Designing a minibinder against an Mrr restriction system protein

The target was the Mrr restriction system protein from Planctomyces sp. SH-PL62, possibly a single domain of it.

Target sequence: MRATAEELLSRLRTCSPGFFESVVVRLLMAMGYGGVAGHGSVTGKAGDGGIDGVIRQDKLGLDVVCIQAKRWDGPVGRPVVQQFVGSMDYYRARKGVILTTSTFTRDGADYIQRIEGKKVVLVDGDRLAELMIEHDLGVTTTKTYALKDVSNDFFEEDGA

Starting minibinder: SPSGSLTVEAYVTQRNGEPVLSLRVGGTIYRARRDGDDVVVTAEPPDPEIAAVLQEQFARAIDETTDAFVRRFLRALQEARRARRRR

Here is the predicted structure of the unmutated complex.
């Protein structure tokens, strides 16, 4: 049994960092972040404290989600997570998402549990691929199945 | 009668290097994965009754082609759903 997720992650790990960042923003917007108008953007600035993009949830930008996308660099540890949380203050953001094609260390995941005043979600490679597949991003449907049942209408005799 | 056909999308993801078979049936995603010699089934949104019935039926599942496993899984799911409706 070969996982489509494994092939998807392989492709993501070989793409440019900039492309990966835009894929991540597109995924979050497909999931409903940024509302109907689509207020997500990639910052594009190197050294921007680990923030690769922001999504404005409302038209005035009062509710902002910060995004960091780590394509492939081994397990993402606590220093990266701490730097990201600190950088959210520049955007006055209380919400953030860190996404990677790899994993997070236990120390990194534990740090998130202790933060007050901010909500940060960690999305590892397995979850990232699962979300992309579920939202039809980077994949195509090659086969579907039909679950069929007996038609009650077909067997309804007049006078039922 | 609300009975009708449902389109099912099947895909394989992974968790900690282990394959997870996912089936989206209407508004529910069923996930089947190996845990040792057993198969664990979950549903999102949660449906512990149907998940438990499916899990019991596949407690000793052995590797087979993805298509064969999906067809067996869907037959079991359909029977479980029919049994629930008869109650």
């Amino acid at each position: 049994m070969r996982a489509t997720a494994e092939e998807l992650l392989s492709r993501l790990r070989t793409c440019s960092p900039g492309f990966f960042e835009s894929v991540v923003v597109r995924l979050l917007m497909a999931m409903g972040y940024g509302g109907v108008a689509g207020h997500g953007s990639v910052t594009g600035k190197a050294g921007d404290g680990g923030i690769d993009g922001v999504i404005r949830q409302d038209k005035l930008g009062l509710d902002v989600v910060c995004i960091q996308a780590k394509r492939w660099d081994g397990p993402v540890g606590r220093p990266v997570v701490q730097q990201f949380v600190g950088s959210m203050d520049y955007y006055r953001a209380r919400k953030g998402v860190i996404l990677t094609t790899s994993t997070f260390t236990r120390d990194g995941a534990d740090y998130i549990q202790r933060i007050e005043g901010k909500k940060v979600v960690l999305v590892d490679g397995d979850r990232l691929a699962e979300l992309m597949i579920e939202h039809d991003l980077g994949v195509t449907t090659t086969k579907t199945y039909a679950l069929k049942d007996v038609s009650n209408d077909f067997f309804e005799e007049d006078g039922a | 009668s609300p009975s009708g056909s449902l389109t099912v999308e099947a895909y394989v993801t992974q968790r900690n290097g282990e394959p997870v078979l996912s089936l989206r049936v209407g508004g529910t995603i069923y996930r089947a994965r190996r845990d040792g010699d057993d198969v664990v089934v979950t549903a999102e949104p949660p449906d512990p009754e149907i998940a438990a019935v499916l899990q019991e039926q596949f407690a000793r599942a052995i590797d087979e082609t993805t298509d064969a496993f999906v067809r067996r899984f869907l037959r079991a799911l359909q029977e479980a759903r029919r049994a629930r409706r008869r109650r």

All structures and outcomes described here were predicted by computation and judged at the binding interface, not measured.

Round 1 made p.Arg24Asn in the binder's second strand, where arginine hydrogen-bonded to the backbone of target Glu134. Given this mutation, the model expected weaker binding than for the starting design. The variant could not be placed reliably on the target. Asparagine is short and neutral, so it probably lacked the reach and charge that suited this acidic patch.

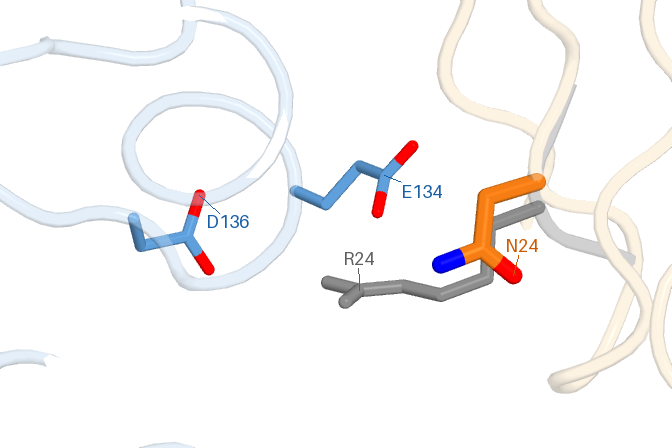
The binder mutation p.Arg24Asn, with the old side chain in gray, the new one in orange, and target Glu134 and Asp136 in blue. In every panel, a dashed line is a polar contact in that particular model; the text goes by what most predictions agree on, which may be fewer bonds.

Round 2 combined p.Gln14His and p.Ser22Lys. In the first strand, Gln14 hydrogen-bonded to target Asp126, while Ser22 in the second had no steady partner. The pair was a predicted regression from the current lead, still the starting design. The modelled pose became uncertain, leaving no contacts by which to apportion the loss.

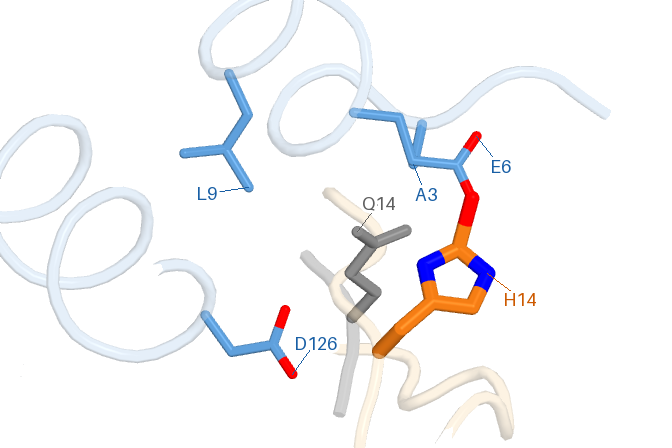
The p.Gln14His mutation with target Ala3, Glu6, Leu9 and Asp126.

Round 3 paired p.Glu9Gln with p.Arg24Glu. First-strand Glu9 lay near the like-charged target Asp136, and Arg24 held the Glu134 backbone. This variant was predicted to bind less tightly than the current lead, and no dependable arrangement emerged. Any relief from neutralizing position 9 may have been outweighed by placing a new acid near target Glu134 and Asp136.

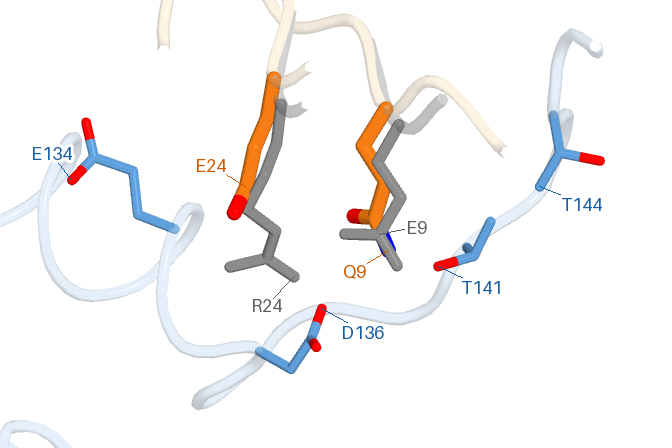
The p.Glu9Gln and p.Arg24Glu mutations with target Glu134, Asp136, Thr141 and Thr144.

Round 4 introduced p.Ala10Gly at a first-strand residue that only grazed target Tyr145. With glycine present, the binder's predicted hold loosened, and its position on the target was left in doubt. Glycine makes a backbone more flexible and may have unsettled a strand that paired directly with the target.

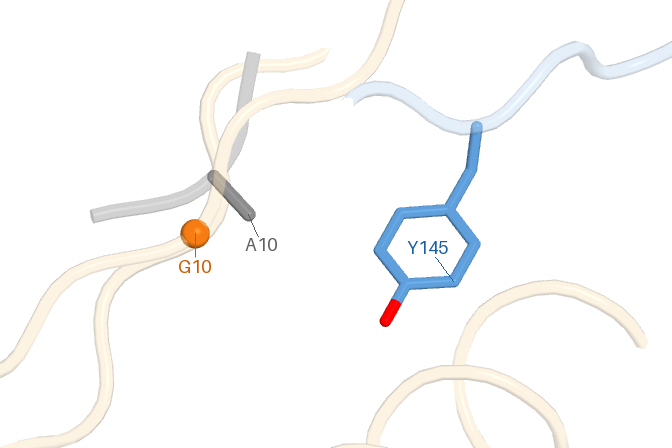
The p.Ala10Gly mutation with target Tyr145.

Round 5 made p.Val25Ile in the second strand, where valine lightly brushed target Leu147. Once it was made, the modelled interaction was strengthened, and this variant became the current lead. Ile25 had no consistent target contact, and salt bridges from binder Arg31 to target Glu130 and from binder Arg82 to target Asp149 disappeared. The contacts did not explain the gain, though the extra carbon may have filled out the binder's own core.

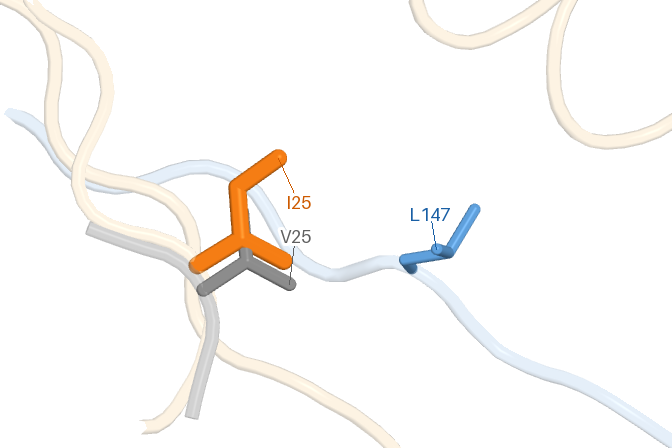
The p.Val25Ile mutation with target Leu147.

Round 6 tested p.Gln14Phe. In the current lead, Gln14 made only glancing contact with target Glu6, Asp126 and Glu130. Given phenylalanine, the model expected improved binding, and the mutation was kept. The ring settled against target Ala3, Ala5 and Glu6. The backbone of binder Gly17 gained a hydrogen bond to Asp126 and the Arg31 bridge to Glu130 returned, although binder Val12, Thr13 and Arg15 lost some contacts. A large nonpolar side chain probably covered the alanines and the carbon stem of Glu6 better than a polar one could.

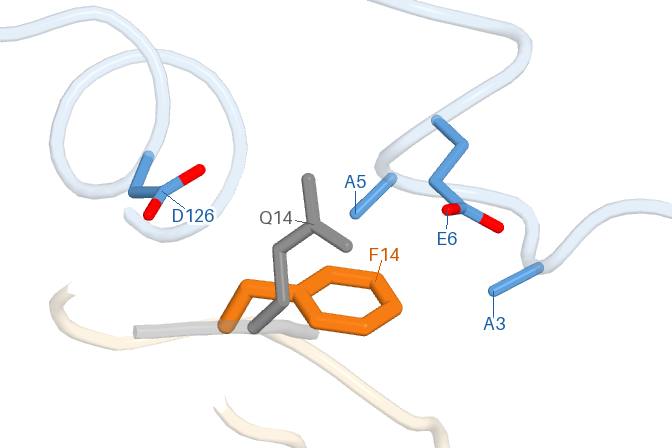
The p.Gln14Phe mutation with target Ala3, Ala5, Glu6 and Asp126.

Round 7 placed p.Gly4Lys in a binder loop that skimmed target Leu147 and Asp149. The prediction was essentially no change from the current lead, and the mutation was not retained. Lysine stayed just as peripheral, forming no salt bridge with Asp149. Elsewhere, binder Glu9 gained a hydrogen bond to target Thr141 while binder Asn16 lost one to Asp126, perhaps an even trade.

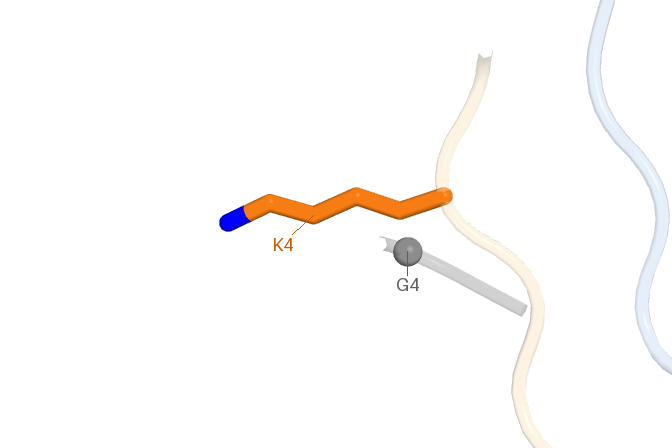
The p.Gly4Lys mutation, with no target residue near enough to be drawn.

Round 8 made p.Val12Lys at a first-strand position resting against target Ala3. The variant was predicted to bind about as tightly as the current lead, which stayed in place. Lys12 only brushed Ala3 and Ala5, binder Arg31 gained packing with Glu130, and Asn16 again lost its bond to Asp126. The valine's contact apparently contributed little.

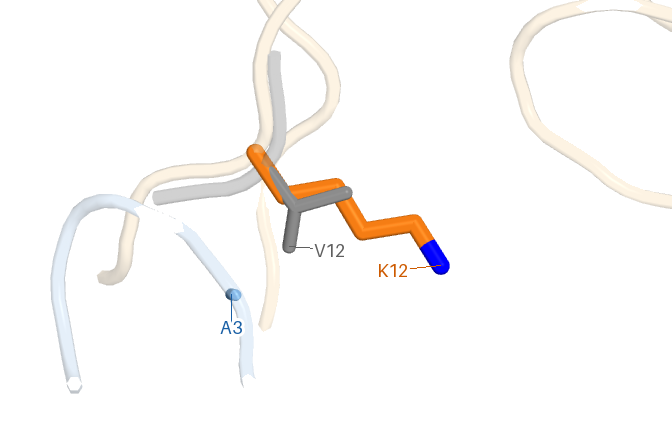
The p.Val12Lys mutation with target Ala3.

Round 9 combined p.Glu9Trp and p.Arg81Val. Glu9 lay against target Thr141 and near Asp136, while Arg81, in the binder's second helix, grazed Leu147. With both mutations present, the predicted hold loosened greatly, and no trustworthy pose remained. Tryptophan may have been too bulky beside the paired strands, or valine may have suited the helix poorly, but neither was tested alone.

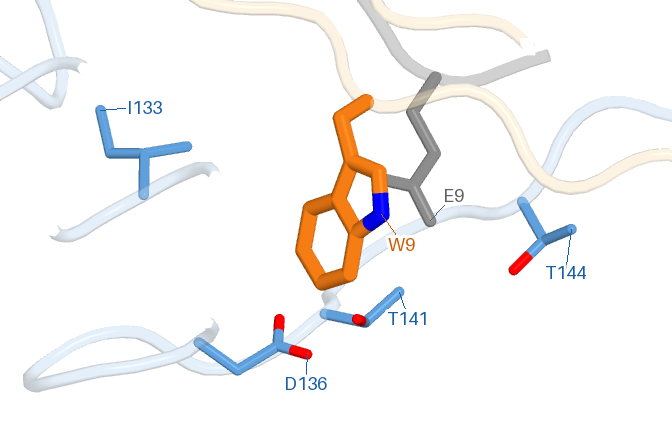
The p.Glu9Trp mutation with target Ile133, Asp136, Thr141 and Thr144.

Round 10 brought together p.Phe14Arg and p.Arg24Lys. Phe14 covered target Ala3, Ala5 and Glu6, and Arg24 now formed a salt bridge with Asp136 as well as its bond to the Glu134 backbone. Once these mutations were made, the modelled interaction was undermined. Arg14 formed a salt bridge with Glu6 but left the alanines, and binder Asn16 and Gly17 lost their bonds to Asp126. Lys24 found no lasting partner, suggesting that positive charge alone could not replace arginine's broad, hydrogen-bonding tip. Either mutation could have contributed to the loss.

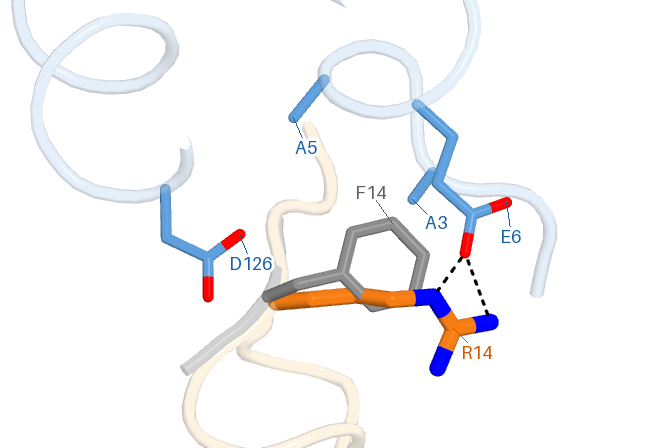
The p.Phe14Arg mutation with target Ala3, Ala5, Glu6 and Asp126.

Round 11 made p.Ile29Met and p.Arg81Lys. Ile29, in the third strand, leaned on target Glu134, and Arg81 was at the fringe of Leu147. Given this pair, the model expected diminished binding. Neither new residue kept a steady contact. Binder Ser1 gained a hydrogen bond to target Asp153, but the Arg24 bridge to Asp136 and the packing of Glu9 against Thr141 vanished. Flexible methionine may have supported this region less well than branched isoleucine, though its effect was not isolated.

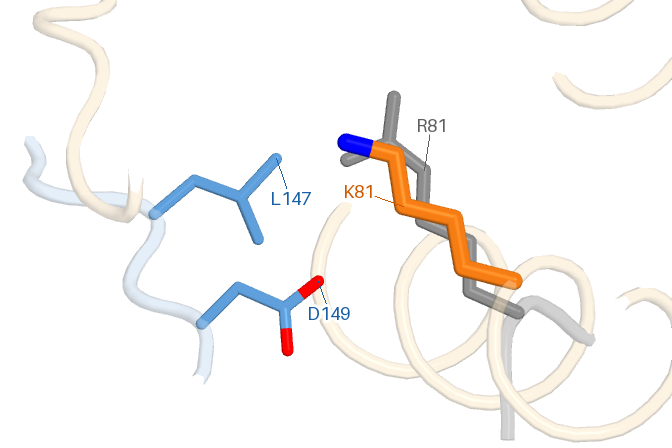
The p.Arg81Lys mutation with target Leu147 and Asp149.

Round 12 paired p.Glu18Ala in the second strand with p.Gly26Asp in a loop. Neither original residue consistently touched the target. The result was a predicted improvement on the current lead, and both mutations were carried forward. The new residues also stayed clear of the target, while binder Leu74 gained packing with Leu147, Arg31 did so with Glu130, and Asn16 lost its bond to Asp126. The benefit was presumably indirect and could not be assigned to either mutation.

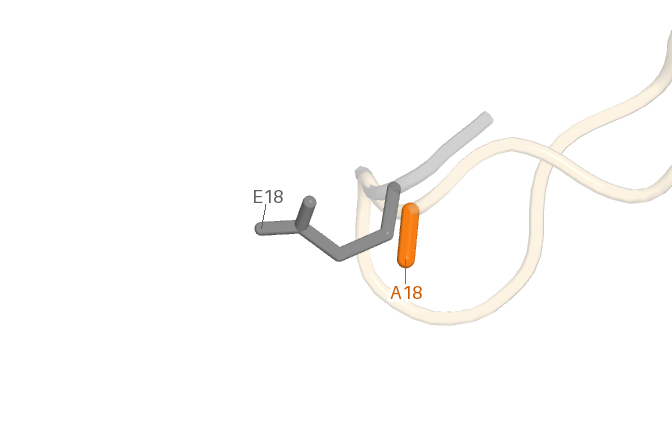
The p.Glu18Ala mutation, with no target residue near enough to be drawn.

Round 13 tested p.Ser22Asn with p.Arg31Leu. Ser22 had no regular partner, whereas third-strand Arg31 formed salt bridges with target Glu130 and Glu134 but sat near the positive Arg127. This variant was predicted to bind more tightly and became the current lead. Both new residues only brushed Glu130, and binder Thr13 lost a hydrogen bond to it, but Arg24 gained one to the backbone of target Ile133. Removing the repulsion from Arg127 or letting Arg24 settle may have outweighed the lost bridges, although the two mutations were not separated.

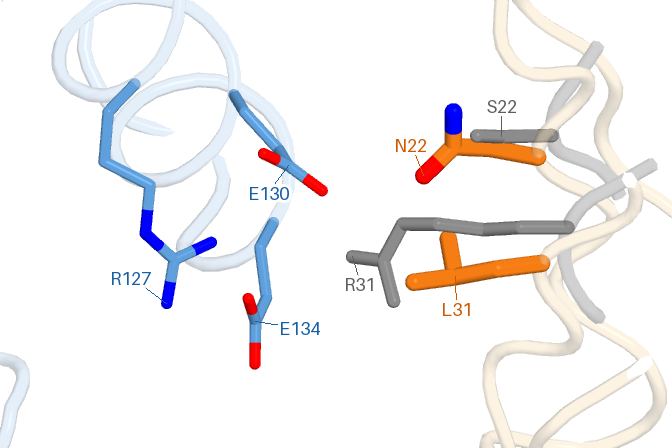
The p.Arg31Leu and p.Ser22Asn mutations with target Arg127, Glu130 and Glu134.

Round 14 made p.Phe14Arg on its own, replacing a ring that now lay against target Ala3, Glu6 and Asp126. With arginine present, the predicted hold loosened. Arg14 again packed with Glu6 and formed a salt bridge to it, but gave up the other contacts, while binder Val12 picked up Ala3. This isolated comparison suggested that broad nonpolar coverage was worth more here than an exposed charge pair.

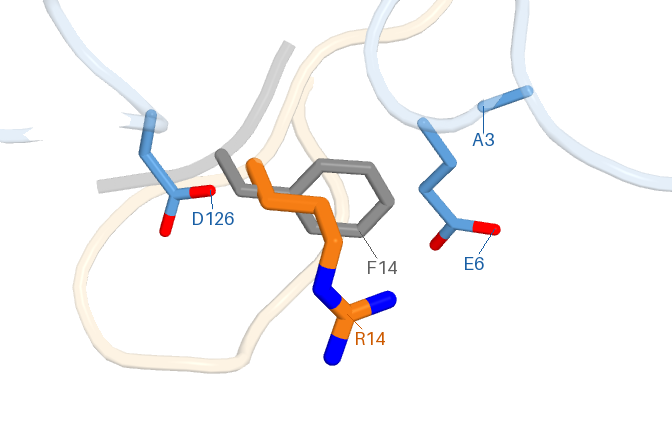
The p.Phe14Arg mutation with target Ala3, Glu6 and Asp126.

Round 15 combined p.Leu6Tyr and p.Arg24Lys. First-strand Leu6 met target Leu147 through both backbone hydrogen bonding and packing, and Arg24 engaged Asp136 and the backbones of Ile133 and Glu134. Once the pair was introduced, the modelled interaction was weakened. Tyr6 preserved the leucine's contacts and binder Leu74 gained packing with Tyr145, but Lys24 merely grazed Glu134. Losing the arginine's network was the likelier cause, though the tyrosine could not be ruled out.

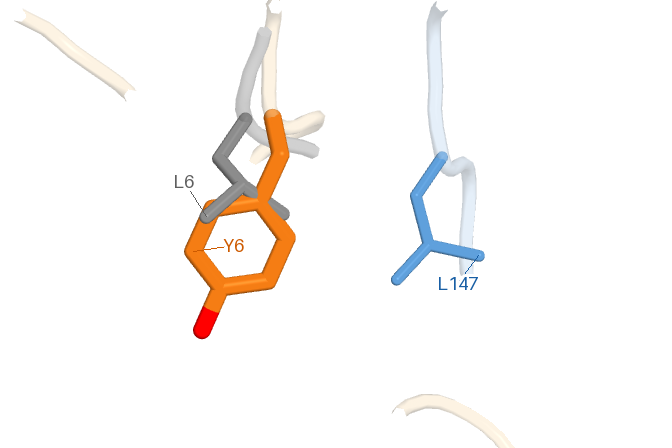
The p.Leu6Tyr mutation with target Leu147.

The best design overall came from round 13 and carried p.Gln14Phe, p.Glu18Ala, p.Ser22Asn, p.Val25Ile, p.Gly26Asp and p.Arg31Leu. It was predicted to bind far better than the starting design, with a confidently modelled interface.

Final minibinder: SPSGSLTVEAYVTFRNGAPVLNLRIDGTIYLARRDGDDVVVTAEPPDPEIAAVLQEQFARAIDETTDAFVRRFLRALQEARRARRRR

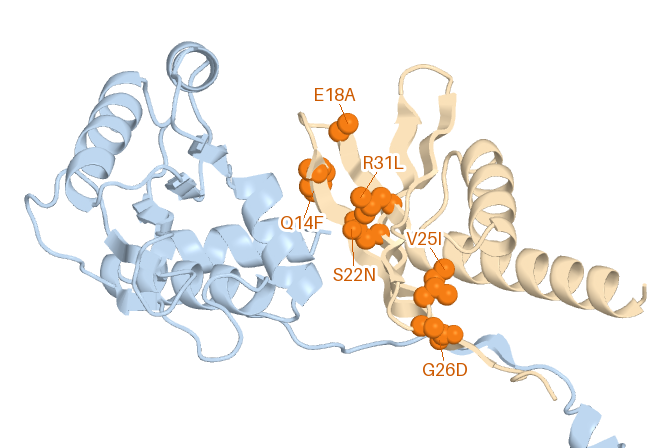
The whole final complex, with the target in pale blue, the binder in pale orange, and side chains that differ from the start as orange spheres.

The predictions favored a binder whose first strand paired with the target's, through backbone hydrogen bonds from Leu6 to target Leu147 and from Val8 to target Tyr145. The second helix covered the same region, with Val70 and Arg71 against Tyr145 and Leu74 and Gln78 against Leu147. Flanking salt bridges joined binder Asp67 to target Lys143, and binder Arg82 and Arg85 to target Asp149. These helix contacts were not tested by mutation.

On the target's helical surface, the predictions favored a large nonpolar ring at binder position 14, facing Ala3, Glu6 and Asp126, and arginine at position 24, reaching Asp136 and the backbones of Ile133 and Glu134. Every variant lacking Arg24 fared worse, even with lysine. Binder Tyr11 and Ile29 supplied packing against Ile133 and Glu134, and Arg15 paired with Glu130. Away from direct contact, isoleucine was preferred to valine at 25, and the pairs Ala18 with Asp26 and Asn22 with Leu31 were each favored as a unit.

The predictions argued against glycine at position 10, arginine at 14 and, less certainly, a bulky residue at 9 or methionine at 29. Lysine at 4 or 12 brought no expected benefit, and a nearby acid on the target was not by itself a reason to add positive charge.